Student: The target is a copper chaperone from Lysobacter, possibly just one domain of it. Its site is a mostly helical surface of small and hydrophobic side chains, with several charged ones.

Target sequence: MKLNVQGMACSHCVGIITKAIRAIDPNARVDVDLDAETVTIEGGIDQGLAMAAIEAEGYGVEPQSTAAPKKACCGCS

Starting minibinder, 78 residues: SEEMREEIMIKIRIIEALARRVYKKVGPDSKDARIIEEAIIEAEMLRYRLESGEISLEEAMREANRLLSILSEILNRN

The two are predicted to dock like this:
Amino acid sequence: MKLNVQGMACSHCVGIITKAIRAIDPNARVDVDLDAETVTIEGGIDQGLAMAAIEAEGYGVEPQSTAAPKKACCGCS
Amino acid sequence: SEEMREEIMIKIRIIEALARRVYKKVGPDSKDARIIEEAIIEAEMLRYRLESGEISLEEAMREANRLLSILSEILNRN
């Protein structure tokens, strides 16, 4: 699955999101693209669960590229 | 182990976010709403106990996984 994620300002966000998804599904493959503002998840994880995990870390998340841009980095300070 | 504590803390944050998402989905009139509200309270207590050292990491991990399972089941049936 592919999700649009807002608020990913730095590479530290990659680790945060990866850990959050793997807390639900330790076998999930997570690919974070900071420039495209997308997260691609390969695994048996439910979309709602994956979105909840990303929201838990303070990011905006949507199933498609429809959101207005947000410039916030959760955990950068 | 610190890795285990960090994972449990991540799970607690997920439980709270998932509870909010599922609560919106089922609505306050659902019989699941009380289960969700109790899960939120239990997650906050779990975080407190973990930070204070009142609960073992192994027991905390089992509790976090139980709460996640409860909310995930509600999500999947709605």

How do they meet?

Tutor: All structures and binding effects here are computed predictions, not laboratory measurements. On binder helix 1, I10, I14, A17 and L18 cover target A20, I24, L49, A52, A53 and A56. Binder E6, R13 and R21 form salt bridges with target K19, E57 and E55 respectively, while helix 3 meets target G48 and L49.

Student: In the first round, is I14->N/A17->P/R21->I/L75->I a stronger binder than the start?

Tutor: No, it is predicted to be far weaker, with no reliable pose. Binder I14 and A17 normally cover target I24 and nearby alanines. Asparagine is polar for that patch, proline probably disrupts helix 1, and I21 cannot bridge to target E55. The start remains the current lead.

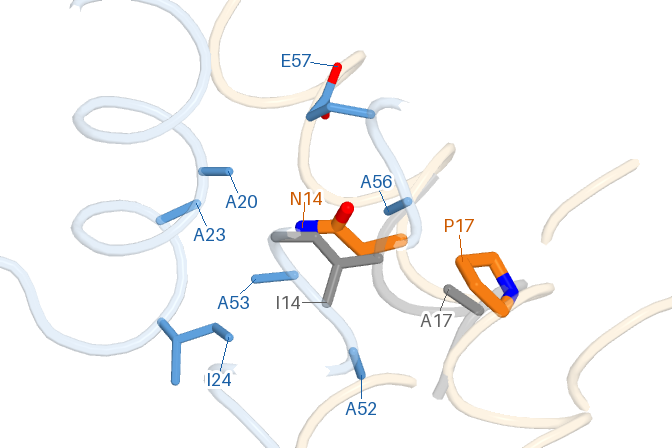
I14->N/A17->P overlaid on the starting pose near target I24, A52 and A56, with old side chains gray, new ones orange and target residues blue. The close-ups each come from a single predicted structure, whose polar contacts are dashed; the text follows the consensus of the predictions, so the two can differ.

Student: True or false: E6->Y/K11->E/L75->I/N76->K would outperform the current lead.

Tutor: False, it is expected to underperform badly, and its placement is uncertain. Tyrosine removes the charge that pairs with target K19, and glutamate cannot donate lysine's hydrogen bond to the backbone of target A23. The helix 3 swaps, near target G48 and D46, may also contribute.

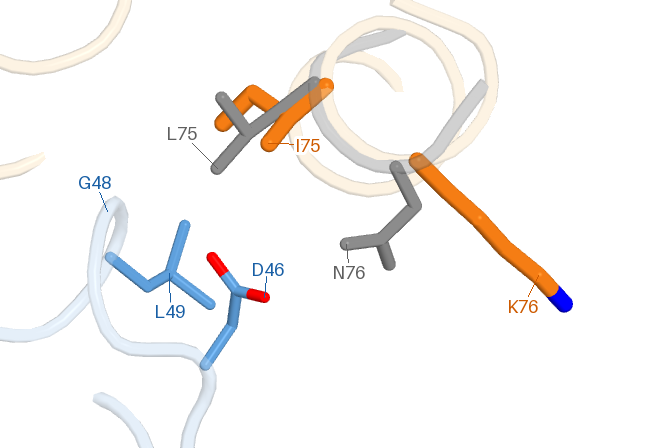
L75->I/N76->K overlaid on the starting pose beside target D46, G48 and L49.

Student: Does I10->L/R13->L/A17->L/R21->I improve, impair or maintain binding?

Tutor: It likely impairs it greatly, and no convincing complex is predicted. Helix 1 gives up both arginines that pair with target E55 and E57, and leucine may be too bulky where binder A17 meets target A52 and A56.

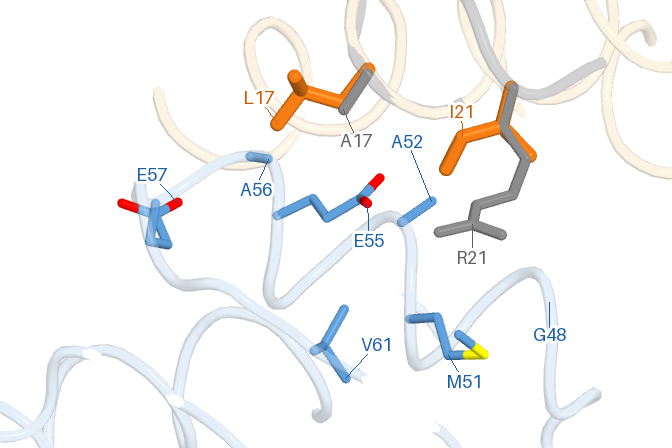
R21->I/A17->L overlaid on the starting pose near target A52, E55 and A56.

Student: How would you characterise I14->T/R21->M/K24->R/L75->Y?

Tutor: Improved binding is predicted, making this the current lead. Binder T14 keeps target I24 and A53 and trades A20 for A52. Binder M21 loses the salt bridge but lies along target G48, M51 and A52, which plausibly suits a flexible nonpolar chain. Binder Y75 keeps only target G48, and R24 has no lasting contact. Elsewhere, binder I10, L68 and S72 gain target A23, L49 and D46 respectively. No single swap can take the credit.

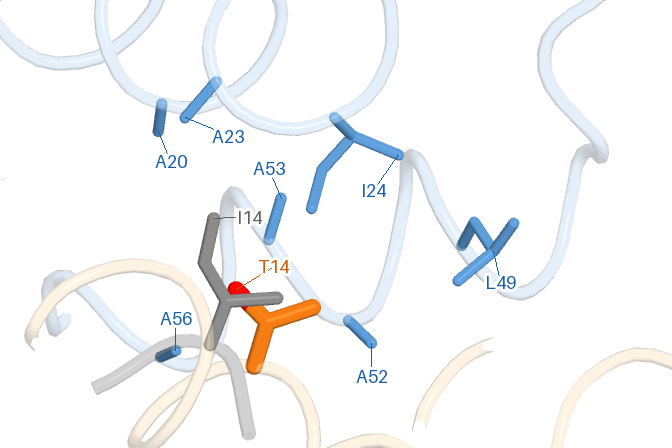
I14->T among target I24, A52 and A53.

Student: Is E7->P/K11->S/R13->Q/N76->Q stronger than the current lead?

Tutor: No, far weaker in the prediction, without a dependable pose. Proline may distort helix 1, serine may not reach the backbone of target A23, and Q13 lacks the charge for target E57. Binder N76's hydrogen bond to target D46 is also at risk.

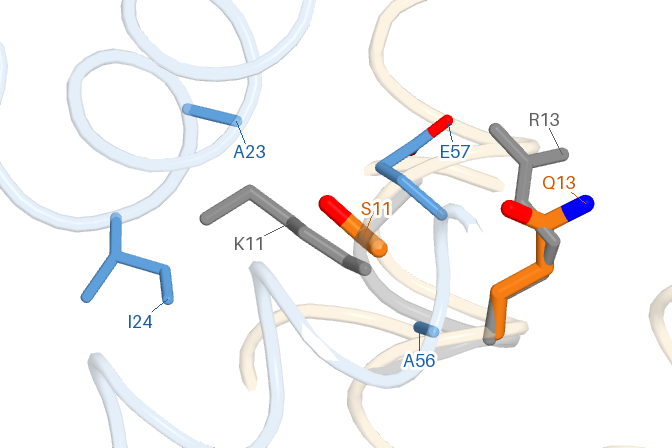
R13->Q/K11->S near target A23, I24 and E57.

Student: True or false: E7->R/R13->G/A17->G/Y75->M would beat the current lead.

Tutor: False, predicted binding is much poorer, with no settled arrangement. Two glycines probably loosen helix 1 while removing side chains that meet target E57, A52 and A56. Whether methionine could replace tyrosine against target G48 is unclear.

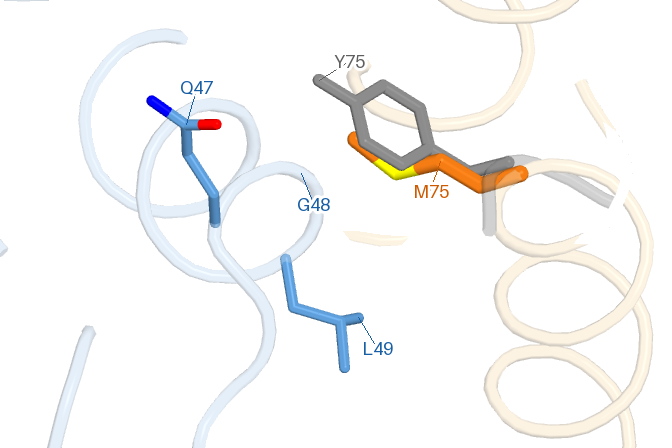
Y75->M overlaid on the current lead's pose beside target Q47, G48 and L49.

Student: What is your estimate for E7->W/K11->I/T14->I/M21->V?

Tutor: It is expected to impair binding severely. Binder W7 gains target K19 and A23, but I11 loses the backbone hydrogen bond and V21 only grazes target A52. The binder shifts, making new helix 3 contacts but separating its E6 from target K19 and its A17 from target A52. The gains apparently cannot offset the losses.

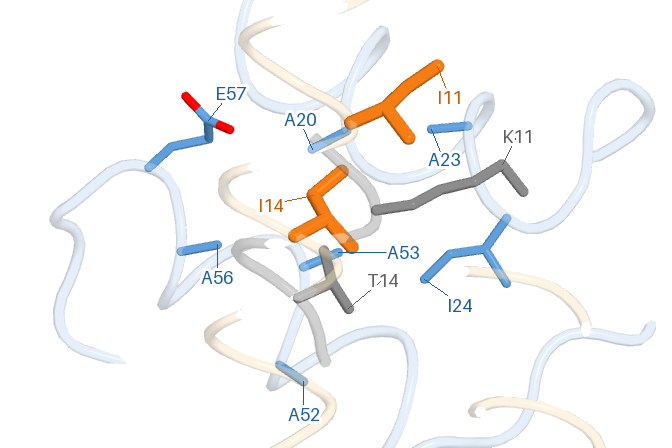
T14->I/K11->I near target A20, A23, I24 and A53.

Student: Characterise the outcome of K11->R/R13->Q/Y75->F/N76->D.

Tutor: Modelled binding is impaired. Binder R11 adds contact with target I24, and F75 stays on target G48. However, Q13 reduces the salt bridge with target E57 to a hydrogen bond, and D76 loses target D46, perhaps because the two acids repel.

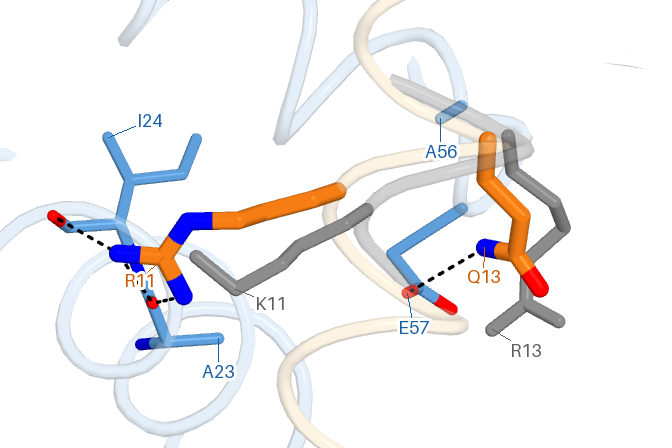
K11->R/R13->Q beside target A23, I24 and E57.

Student: Does M9->F/T14->I/M21->R/S72->N bind more strongly than the current lead?

Tutor: No, it is computed to be weaker. Binder R21 regains target E55 but gives up G48 and A52, and binder L68 leaves target L49. Binder I14 and N72 keep their predecessors' partners, and F9 on helix 1 has none, so lost nonpolar contact may be the cost.

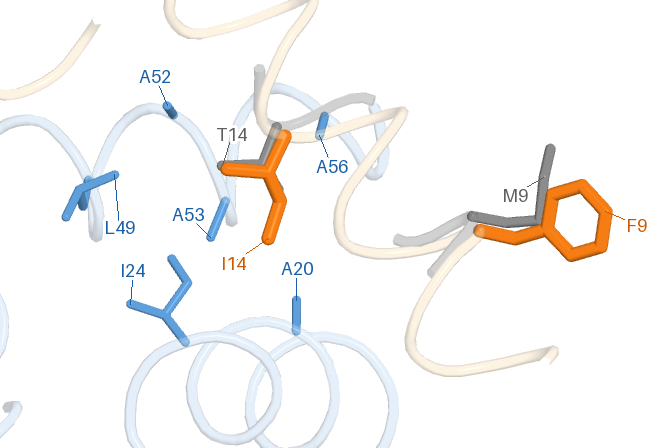
T14->I/M9->F with target I24, A52 and A53.

Student: True or false: I10->T/T14->I/A17->V/M21->R would outperform the current lead.

Tutor: False, it is predicted to underperform. The smaller, polar T10 keeps target A20 but loses K19 and A23, while binder V17 adds target E55. Binder R21 again bridges to that glutamate in a poorer design, suggesting that this pairing is no great prize.

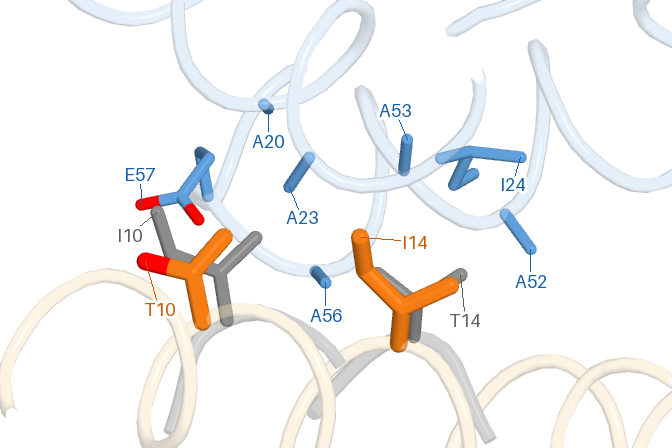
T14->I/I10->T near target A20, A23 and I24.

Student: Would E7->Y/I10->N/R13->I/Y75->T improve, impair or maintain binding?

Tutor: It likely impairs it sharply, with no trustworthy pose predicted. The chemistry looks reversed: polar asparagine replaces the isoleucine covering target A20 and A23, while nonpolar isoleucine replaces the arginine paired with target E57.

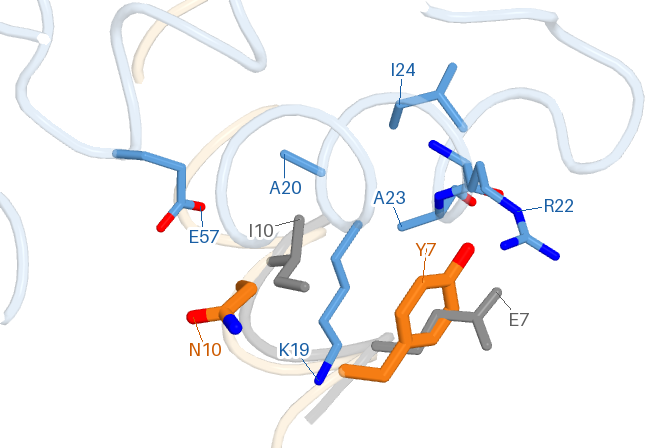
I10->N/E7->Y overlaid on the current lead's pose near target K19, A20 and A23.

Student: What is the binding outcome of I10->D/R13->V/S72->Y/Y75->L?

Tutor: Greatly impaired, by prediction, and the new contacts cannot be assigned. Aspartate would bring charge against target A20 and A23, valine cannot pair with target E57, and tyrosine may not fit where serine bonds to target D46.

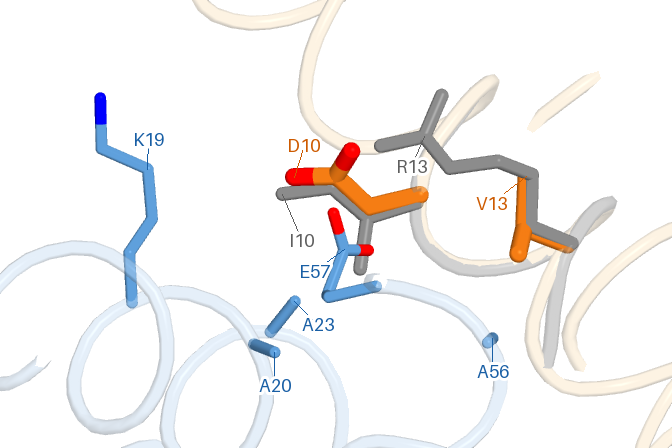
I10->D/R13->V overlaid on the current lead's pose near target A20, A23 and E57.

Student: Is E6->L/R13->A/A17->S/M21->S a stronger binder than the current lead?

Tutor: No, it is modelled as far weaker and finds no clear position. Helix 1 loses the charges for target K19 and E57, and two serines probably cover the nonpolar stretch around target M51, A52 and A56 poorly.

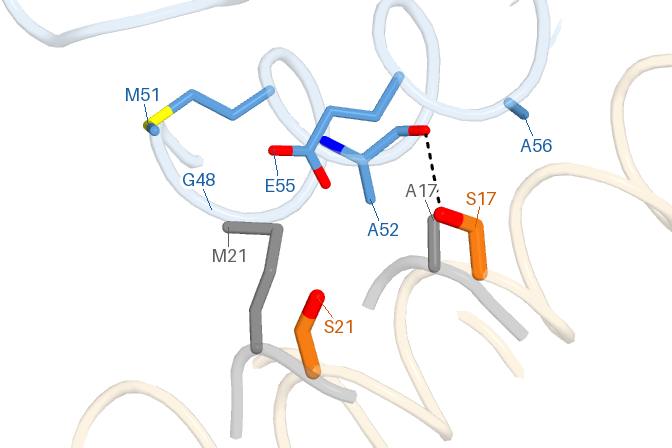
A17->S/M21->S beside target M51, A52 and A56.

Student: True or false: R13->S/A17->F/L18->A/S72->Q would do better than the current lead.

Tutor: False, it is expected to do far worse, with its docking unresolved. Phenylalanine may crowd target A52 and A56, while shrinking binder L18 may leave a gap over target L49 and A52. The partners of target E57 and D46 change too.

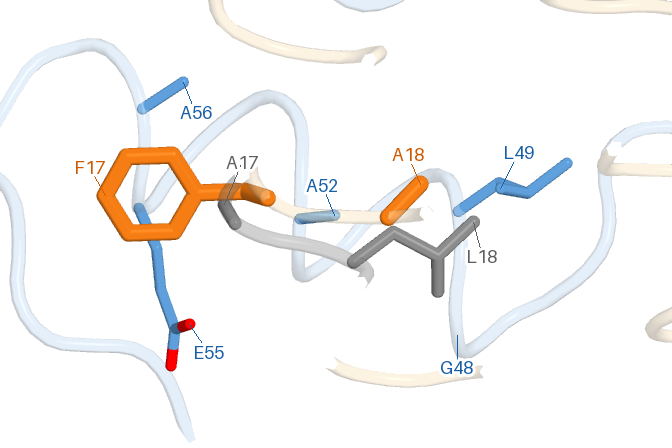
A17->F/L18->A near target L49, A52 and A56.

Student: Estimate the effect of E7->T/E16->F/K31->R/S72->N.

Tutor: It is predicted to improve binding and becomes the current lead. Binder T7 rests on target A23, which glutamate only brushes. Binder N72 keeps the hydrogen bond to target D46 and the contact with L49, and now also nestles against D46. Binder F16 on helix 1 and R31 on helix 2 make no stable contact. Closer fit may explain the gain, though S72->N also appears in an earlier, poorer variant.

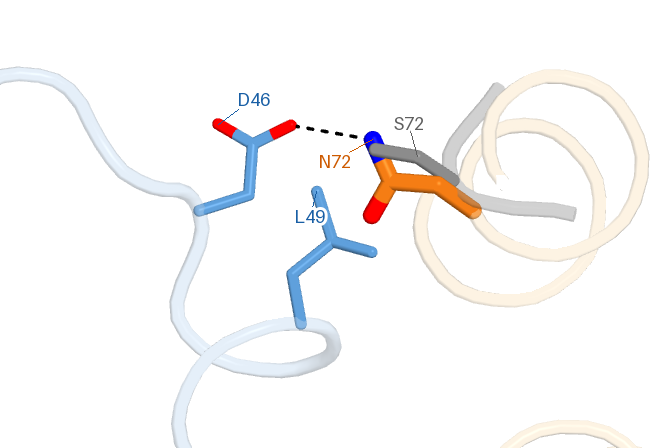
S72->N beside target D46 and L49.

Student: How would you describe the outcome of K11->W/L18->Y/N72->R/Y75->N?

Tutor: Computed binding is heavily impaired. The new aromatics on helix 1 add contacts with target I24, G48 and L49, but binder R72 scarcely reaches target D46, and N75 loses target G48. The loosened hold of helix 3 may outweigh the additions.

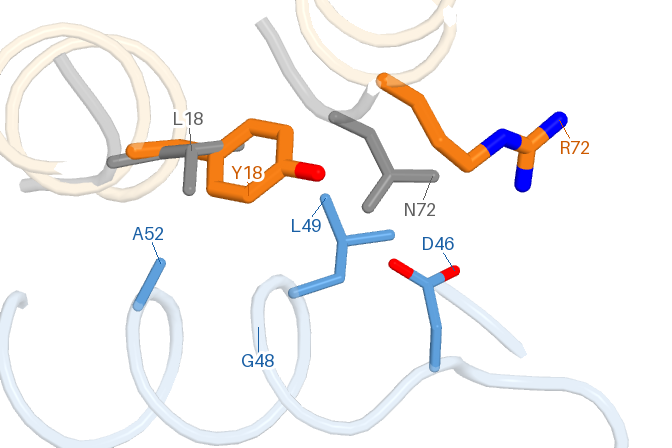
L18->Y/N72->R near target D46, G48, L49 and A52.

Student: Is E6->V/R13->M/L68->E/N72->Y stronger than the current lead?

Tutor: No, it is predicted to be much weaker, with no credible pose. Neither valine nor methionine can keep the salt bridges to target K19 and E57. On helix 3, glutamate would put a charge against hydrophobic target L49.

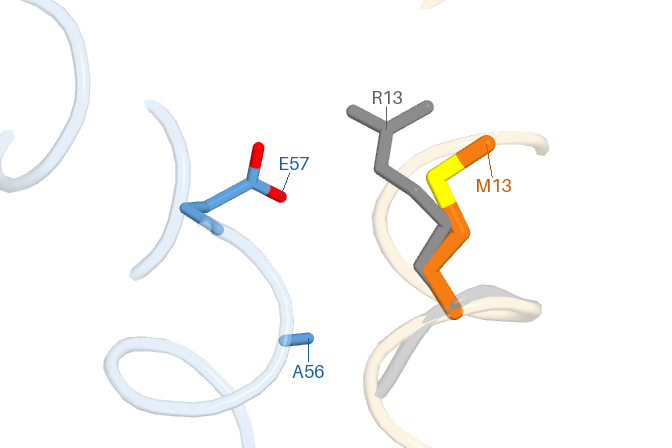
R13->M overlaid on the current lead's pose beside target A56 and E57.

Student: True or false: T7->I/V22->A/I40->V/R47->E would outperform the current lead.

Tutor: False, the two are predicted to roughly tie, so the current lead stays. Isoleucine sits on target A23 as threonine does, suggesting that either branched side chain serves. The other swaps, on helices 1 and 2, have no persistent target contact before or after.

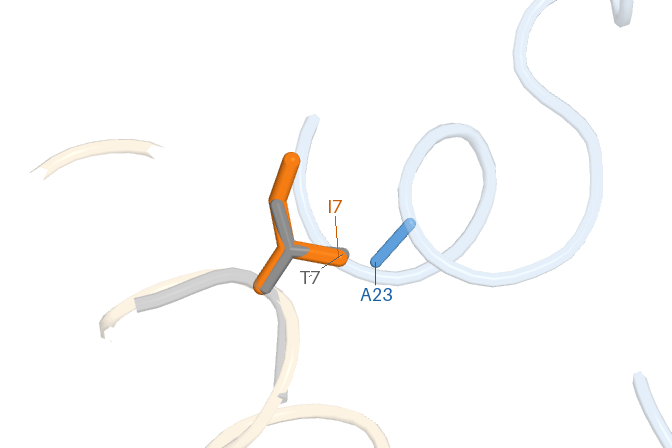
T7->I beside target A23.

Student: Does E6->L/I10->V/R13->I/N72->Y improve, impair or maintain binding?

Tutor: It likely impairs it greatly, and the predicted placement is unreliable. The charges for target K19 and E57 disappear, valine offers less cover for target A20 and A23, and tyrosine may be too large beside target D46 and L49.

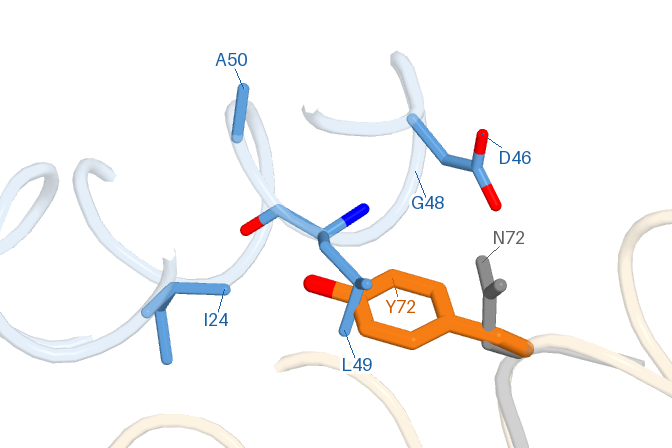
N72->Y overlaid on the current lead's pose near target D46, G48 and L49.

Student: Which design is best overall?

Tutor: The one carrying I14->T/R21->M/K24->R/L75->Y and E7->T/E16->F/K31->R/S72->N. It is predicted to bind far better than the start, with a confidently modelled interface.

Final sequence: SEEMRETIMIKIRTIFALARMVYRKVGPDSRDARIIEEAIIEAEMLRYRLESGEISLEEAMREANRLLSILNEIYNRN

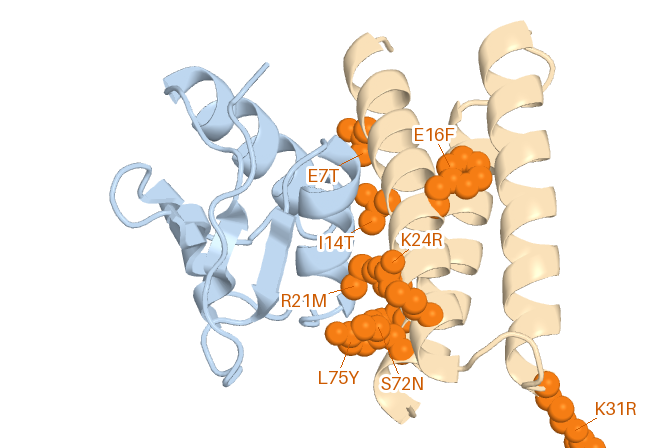
The whole final complex, with the target pale blue, the binder pale orange and side chains that differ from the start as orange spheres.

Student: What does this target want from a binder?

Tutor: The swaps come in groups, so individual preferences are inferences. On binder helix 1, the predictions favor close coverage of the target's alanine-rich surface: hydrophobic I10 and L18, compact T14 and A17, threonine or isoleucine at position 7, and flexible M21 over target M51 and A52.

Around that patch, they favor binder E6 pairing with target K19, binder K11 bonding to the backbone of target A23, and binder R13 pairing with target E57. Every variant replacing R13 fares worse, whereas the bridge to target E55 appears dispensable. On helix 3, they favor L68 against target L49, Y75 over target G48, and the neutral amides N72 and N76 bonding to target D46.

They argue against proline or glycine in helix 1, acids facing nonpolar patches or target D46, polar residues at binder position 10, and bulky side chains at binder positions 17 and 72.